# Mutating a nanobody against a UPF0033 domain

The surface this nanobody covers is mostly helical, with exposed hydrophobic side chains bordered by lysines, an aspartate and a proline-bearing loop. It belongs to a UPF0033 domain-containing protein from Pseudomonadota.

Target: MADLTIDAKGTNCPIPILKAKKAITTLPKGAVLEILATDPGALPDFQAFCRSTGNTLLEHEETAGTYRFLIKHTSA

Starting nanobody: QLQLVESGGGLVQAGGSLRLSCTASGSTEAMGWFRQGPGKEREFVAYIAWIDDFTYYADSVKGRFTISRDNAKNTLYLQMNSLKSEDTAVYYCAALESYYSNELVWGKGTRVTVSS

This is the structural model for those sequences.
């Protein structure tokens, strides 16, 4: 279960990443952010986001053009 | 209405450097740069969010370009080093006014031409 869900469907790079950055910063360490996106570049973007920030991409899925990411706040 | 004014474009030889500036007329949460090369679609270059000065770069420019800001001047910078001919483009400043916004505000662009 996610501690917070952010709906970024219908937005394009870099907006989903920006919304995710804002949201995860408000969560305590160890909490889980769910984010929904429709930007075709979302998967590589969120993989790079997690690598660069030290957050953990727990899972992702794509259904009918909608991407769902679960990201654990593990940044320092 | 938020307005973005870019400057600093010009002609530069390959391997050279150029610094772009963008001044915002109002409040923003994040700002960045996109570019559009001849016959290409507009592509993401870099952005910086005010939260933690979080930065993100396209792979094609990572290590060569540096995005930064001066809060006192409400101005965004893009330092472009080791320029290549493929960096030739119109560079657009863009801003996110609010984390609730679903679209960016765009500047009119500044042209950068990198010659061999």
């Amino acid at each position: 279960m996610a501690d917070l869900t952010i709906d970024a469907k219908g937005t394009n790079c870099p907006i989903p990443i920006l919304k995710a950055k804002k949201a995860i910063t408000t969560l305590p360490k160890g909490a889980v952010l769910e984010i929904l996106a429709t930007d075709p570049g979302a998967l590589p973007d969120f993989q790079a986001f997690c690598r660069s920030t030290g957050n953990t991409l727990l899972e992702h899925e794509e259904t009918a053009g909608t991407y769902r990411f679960l990201i654990k706040h593990t940044s320092a | 209405q938020l307005q973005l004014v870019e400057s600093g474009g010009g002609l530069v030889q390959a391997g050279g450097s150029l610094r772009l500036s963008c001044t915002a007329s109002g409040s923003t949460e994040a700002m960045g740069w996109f570019r559009q090369g001849p016959g290409k679609e507009r592509e993401f270059v870099a952005y910086i969010a005010w939260i933690d000065d979080f930065t993100y770069y396209a792979d094609s420019v990572k290590g060569r370009f540096t995005i930064s800001r001066d809060n006192a001047k409400n101005t965004l910078y893009l330092q472009m080093n080791s320029l290549k001919s493929e960096d030739t483009a119109v560079y657009y400043c863009a801003a996110l006014e609010s984390y609730y916004s679903n679209e960016l505000v765009w500047g009119k662009g500044t042209r950068v031409t990198v010659s061999s």

All structures and binding effects described here are computed predictions rather than measurements. Numbering is sequential along each chain, not by an antibody scheme, and residues belong to the binder unless labelled as the target's.

Initially, Ala30, Phe34, Phe44, Tyr47, Leu96 and Leu104 cover a hydrophobic patch formed by target Pro14, Ile15, Ile17 and Leu18. Each candidate mutates the best design so far, the parent, and its mutations carry forward only if it outranks that parent.

## Y56R+S101K

This candidate ranks lower than the starting design. Arg56, just beyond CDR2, trades tyrosine's contact with target Ala48 for a salt bridge to target Asp45, while Lys101 keeps a backbone hydrogen bond to target Lys19. Phe44 and Phe54 lose contact with target Pro14 and Ile17, respectively, which may outweigh the new bridge.

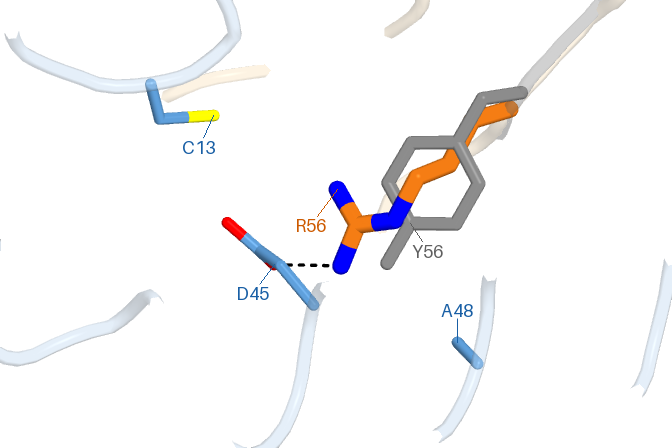
Y56R near target Cys13, Asp45 and Ala48, with the old side chain gray, the new orange and target residues blue. The close-ups each come from a single predicted structure, whose polar contacts are dashed; the description keeps to bonds found in a majority of the models.

## D52L+L104V

Predicted affinity falls sharply, and the complex cannot be placed reliably. In the parent, Asp52 in CDR2 forms a salt bridge with target Lys21, and Leu104 in CDR3 rests against target Ile15. Leucine cannot supply that charge, and valine has less reach.

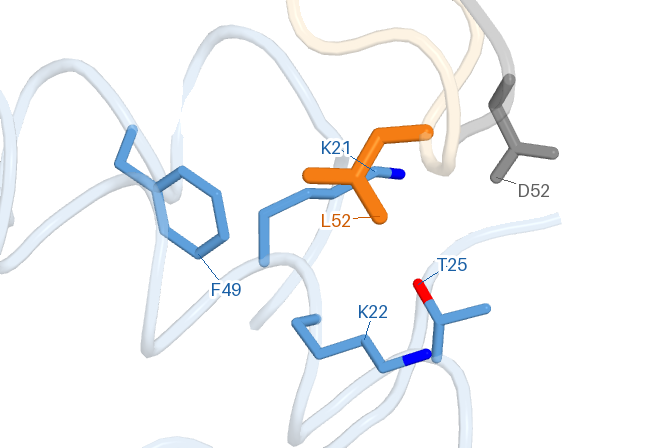
D52L, overlaid on the parent's pose, near target Lys21.

## A30D+Y47F

The modelled interaction gets much weaker. Asp30 still touches target Leu18, probably a costly setting for a charge. Phe47 keeps target Pro14 and Leu18 but loses target Ile17, as does Phe54, and Ile51 leaves target Lys22 and Thr25.

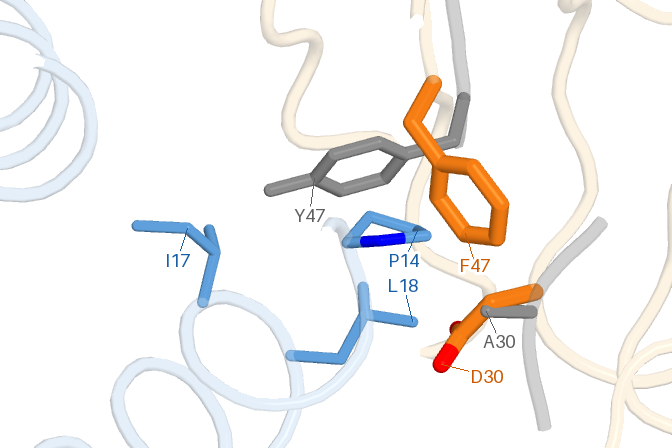
A30D+Y47F beside target Pro14, Ile17 and Leu18.

## Y47M+E103D

This candidate ranks higher and becomes the parent. Met47 covers target Pro14, Ile17 and Leu18 as tyrosine did, and residue 103 still only grazes target Ile15. Flexible methionine may fit the hydrophobic patch better, but the unchanged contacts do not explain the gain.

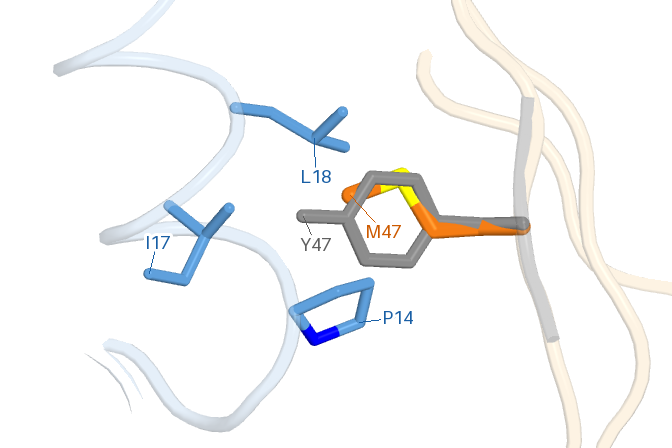
Y47M beside target Pro14, Ile17 and Leu18.

## L96I+N102Y

These CDR3 mutations are predicted to destabilize the complex. Isoleucine, which branches closer to the backbone, keeps target Leu18 but loses target Ile15. Tyr102 stays against target Thr11 without asparagine's hydrogen bond to target Lys19. Either loss could matter.

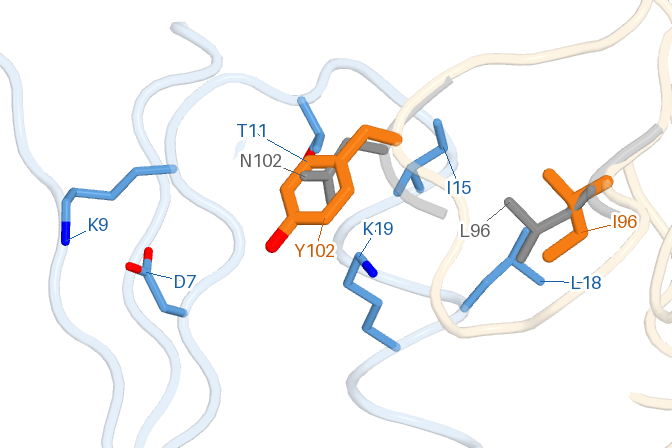
L96I+N102Y near target Thr11, Ile15, Leu18 and Lys19.

## A30V+D103E

The candidate ranks far lower. Val30 remains against target Leu18, while Glu103 has no lasting target contact. Ile51 loses target Lys22 and Thr25, and Asp52 loses its packing against target Lys21, suggesting that bulk at position 30 may displace CDR2.

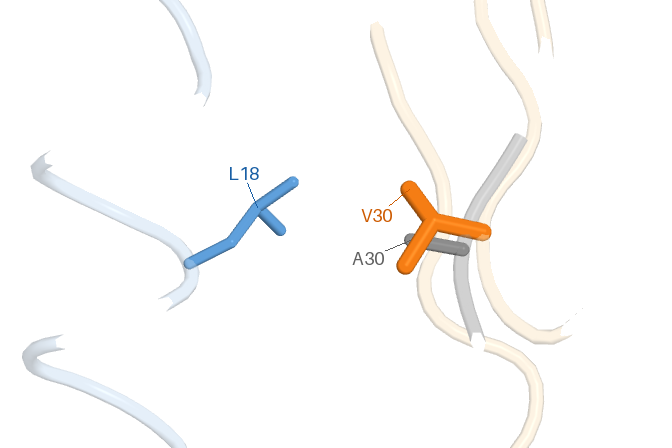
A30V beside target Leu18.

## Y100A+L104I

Predicted affinity falls steeply. Ala100 brushes target Lys19 as tyrosine did, and Ile104 still meets target Ile15, so the contacts leave the drop unexplained. Either mutation might alter the shape of CDR3.

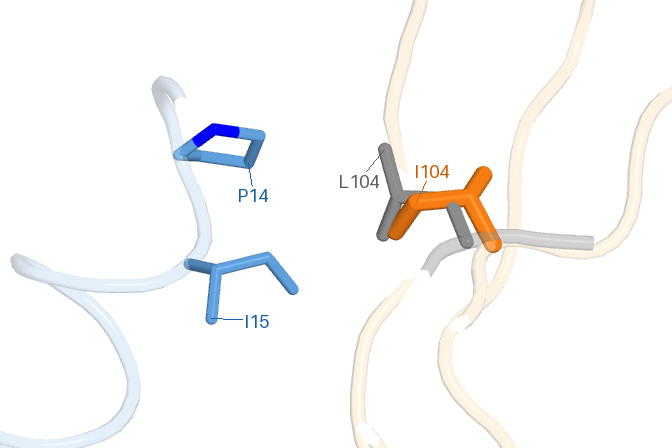
L104I beside target Pro14 and Ile15.

## Y56V+D103N

The ranking is essentially unchanged, so the parent stays. Here Tyr56 hydrogen-bonds to target Asp45 and lies against it and target Ala48, whereas valine merely skims target Ile17. Residue 103 remains marginal. Tyrosine's contacts appear dispensable, unless Asn103 compensates.

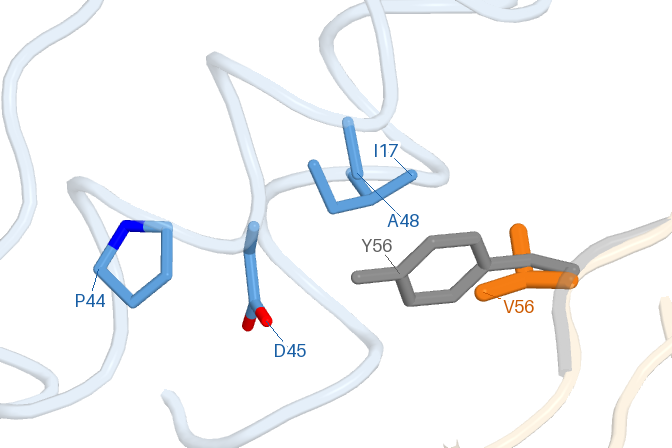
Y56V near target Ile17, Asp45 and Ala48.

## D103S+L104I

This pair is predicted to destabilize the complex greatly. Ser103 gives up a faint contact with target Ile15. Ile104 still touches that residue, but Leu96 no longer does, and Ser101 loses its backbone hydrogen bond to target Lys19. A second large drop involving L104I casts suspicion on isoleucine's shape, though neither candidate isolates it.

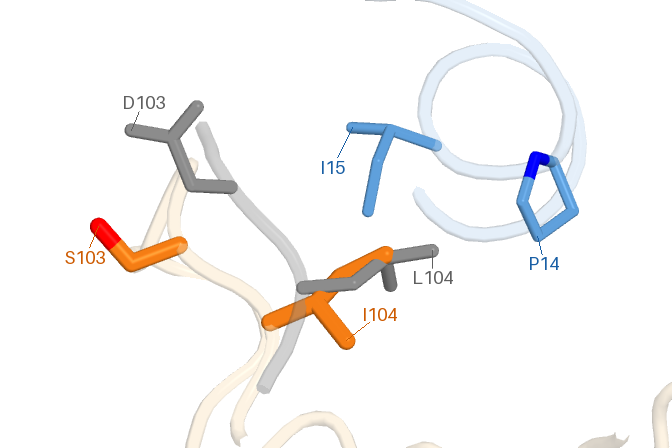
D103S+L104I near target Pro14 and Ile15.

## L96T+Y99F

The modelled interaction becomes far weaker. Smaller, polar Thr96 loses target Ile15 and scarcely reaches target Leu18. Phe99 keeps target Leu18 but loses tyrosine's contact with target Lys22 and its backbone hydrogen bond to target Lys19. Ser101's backbone bond also disappears, suggesting a more loosely seated CDR3.

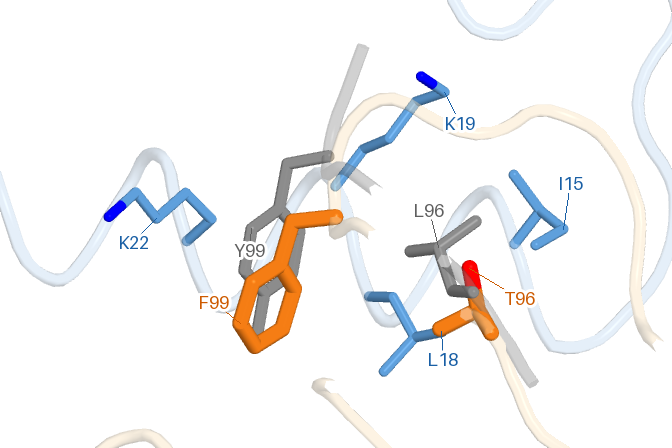
L96T+Y99F near target Ile15, Leu18, Lys19 and Lys22.

## S101D+L104R

This candidate ranks much lower. Asp101 loses the backbone hydrogen bond to target Lys19 and forms no salt bridge in return. Arg104 keeps target Ile15 and adds a hydrogen bond to the backbone of target Cys13, but its charge may suit this hydrophobic spot poorly.

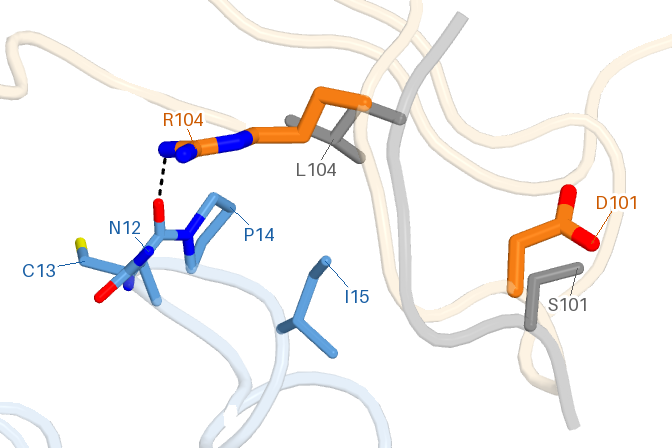
S101D+L104R near target Cys13, Pro14 and Ile15.

## I51R+D103E

A large fall in predicted affinity follows. Ile51 lies against target Lys22 and Thr25, whereas arginine finds no stable contact, perhaps repelled by the target's nearby lysines. Residue 103 still only brushes target Ile15.

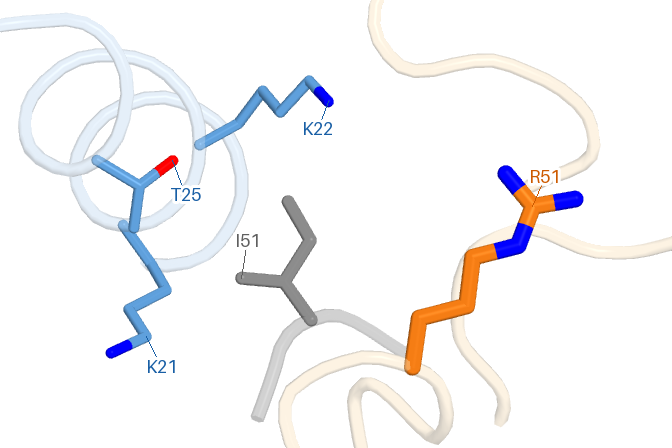
I51R near target Lys21, Lys22 and Thr25.

## Y56K+Y100Q

Predicted affinity rises, making this the new parent. Lys56 replaces tyrosine's hydrogen bond to target Asp45 with a salt bridge and touches target Ile17 instead of target Ala48. Gln100, like tyrosine, hardly meets target Lys19. Charge pairing plus nonpolar contact plausibly helps, whereas the Arg56 candidate made the bridge but lost packing elsewhere. Gln100 could also contribute.

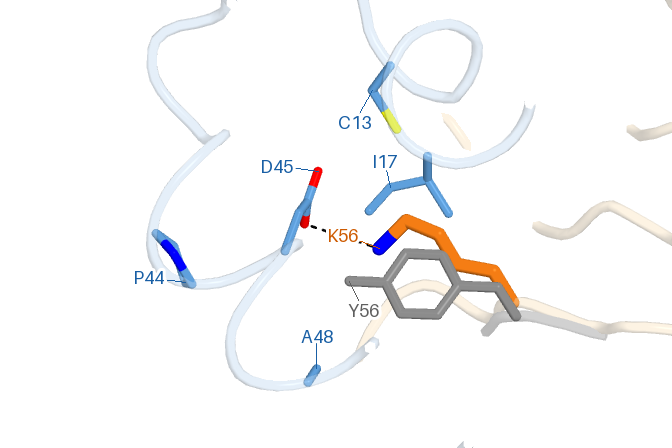
Y56K near target Ile17, Asp45 and Ala48.

## F54T+L104F

The modelled interaction weakens greatly. Phe54 nestles among target Ile17, Lys21, Phe49 and Thr53, while threonine offers only a hydrogen bond to target Lys21. Phe104 adds target Pro14 to its contacts, but Phe34 loses that proline, Phe44 loses target Cys13 and Lys56 loses target Ile17. The new contacts probably cannot repay so much lost packing.

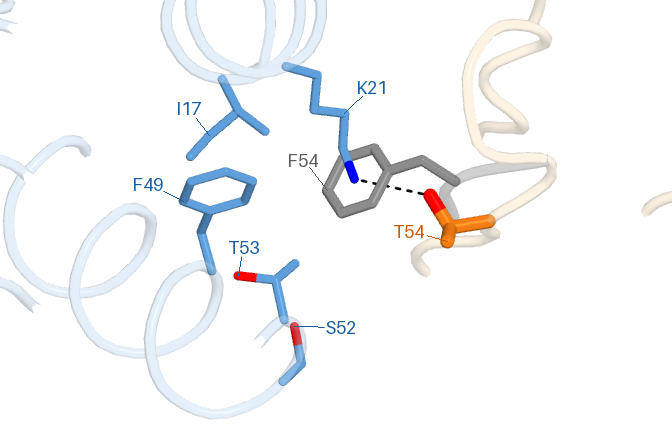
F54T among target Ile17, Lys21, Phe49 and Thr53.

## K56Y+S101Q

The candidate ranks lower. Restoring tyrosine exchanges the salt bridge to target Asp45 for a hydrogen bond and gives up target Ile17. Gln101 preserves the backbone bond to target Lys19, although Leu96 loses target Ile15. This supports a role for Lys56 without isolating it.

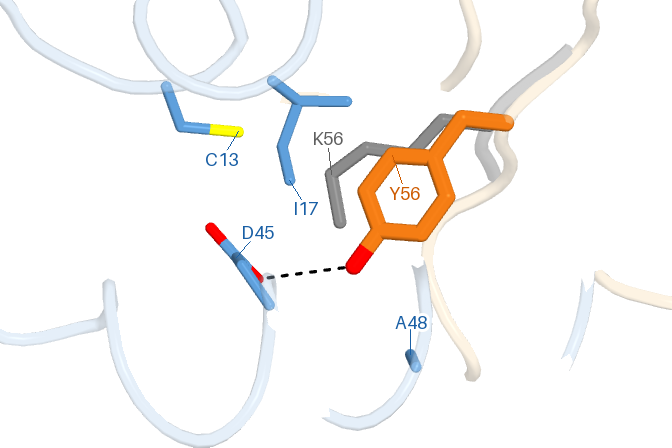
K56Y near target Ile17, Asp45 and Ala48.

## D52F+F54G

Predicted affinity falls heavily, with no dependable binding pose. The mutations remove both the charge that pairs with target Lys21 and the ring seated among target Ile17, Phe49 and Thr53. Glycine may also loosen CDR2.

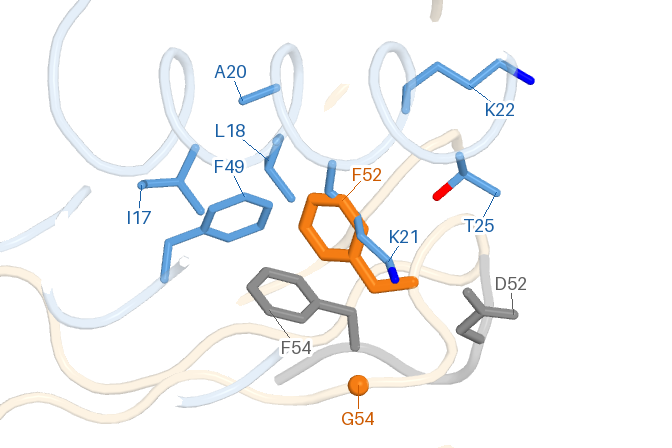
D52F+F54G, overlaid on the parent's pose, near target Ile17, Lys21 and Phe49.

## I51N+L96R

These mutations are predicted to destabilize the complex severely, leaving its geometry uncertain. In the parent, Ile51 covers target Lys21, Lys22 and Thr25, and Leu96 spans target Ile15 and Leu18. Polar and charged replacements probably match those nonpolar contacts badly.

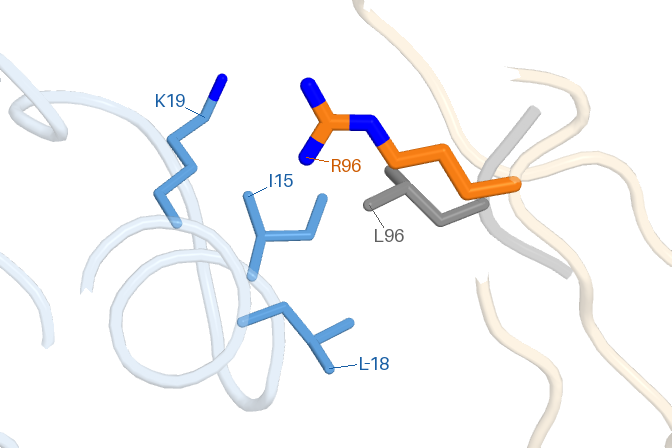
L96R, overlaid on the parent's pose, near target Ile15, Leu18 and Lys19.

## F54W+L104T

This candidate ranks far lower, and its pose is too uncertain to assign contacts. Tryptophan may be too large for phenylalanine's place between target Ile17 and Phe49, while threonine offers target Ile15 less hydrophobic surface than leucine.

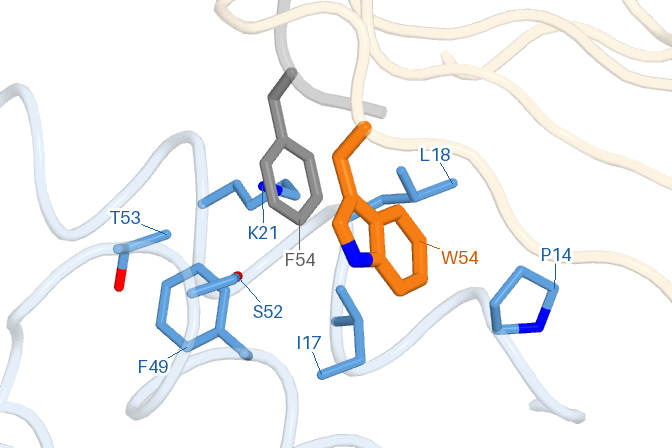
F54W near target Ile17, Lys21, Phe49 and Thr53.

## Y47M+Y56K+Y100Q+E103D

The best design combines Y47M+E103D with Y56K+Y100Q. It ranks far higher than the start, and its interface is predicted with confidence.

Final nanobody: QLQLVESGGGLVQAGGSLRLSCTASGSTEAMGWFRQGPGKEREFVAMIAWIDDFTKYADSVKGRFTISRDNAKNTLYLQMNSLKSEDTAVYYCAALESYQSNDLVWGKGTRVTVSS

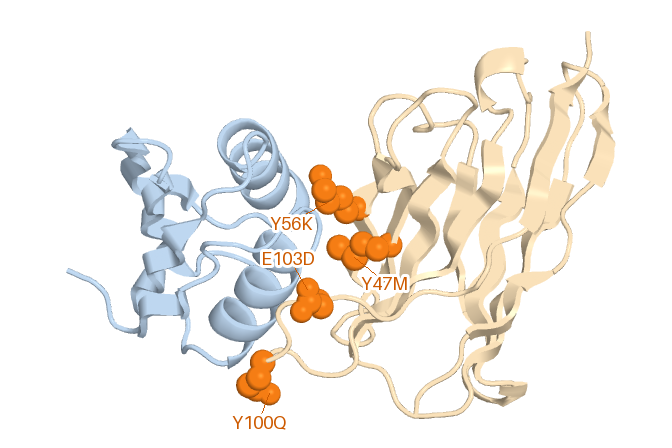
The final complex, with the target pale blue, the binder pale orange and side chains differing from the start as orange spheres.

## What the predictions favor

The predictions favor closely fitted nonpolar cover for target Pro14, Ile15 and Leu18: small Ala30, flexible Met47, aromatic Phe34, Phe44 and Tyr99, and leucines at 96 and 104. Alongside, Phe54 supplies a ring against target Ile17 and Phe49, and aliphatic Ile51 lies along target Lys22 and Thr25.

Around this core, they favor acidic Asp52 opposite target Lys21, basic Lys56 opposite target Asp45, and hydrogen bonds from Tyr99, Ser101 and Asn102 to target Lys19. Positions 100 and 103 make little direct contact.

Because the mutations come in pairs, individual preferences remain inferences. The pattern argues against bulk or charge at 30, polar residues at 51 or 96, removing the acid at 52, and replacing Phe54 or Leu104, even with similar side chains. It also cautions against gaining a salt bridge or hydrogen bond at the expense of hydrophobic packing.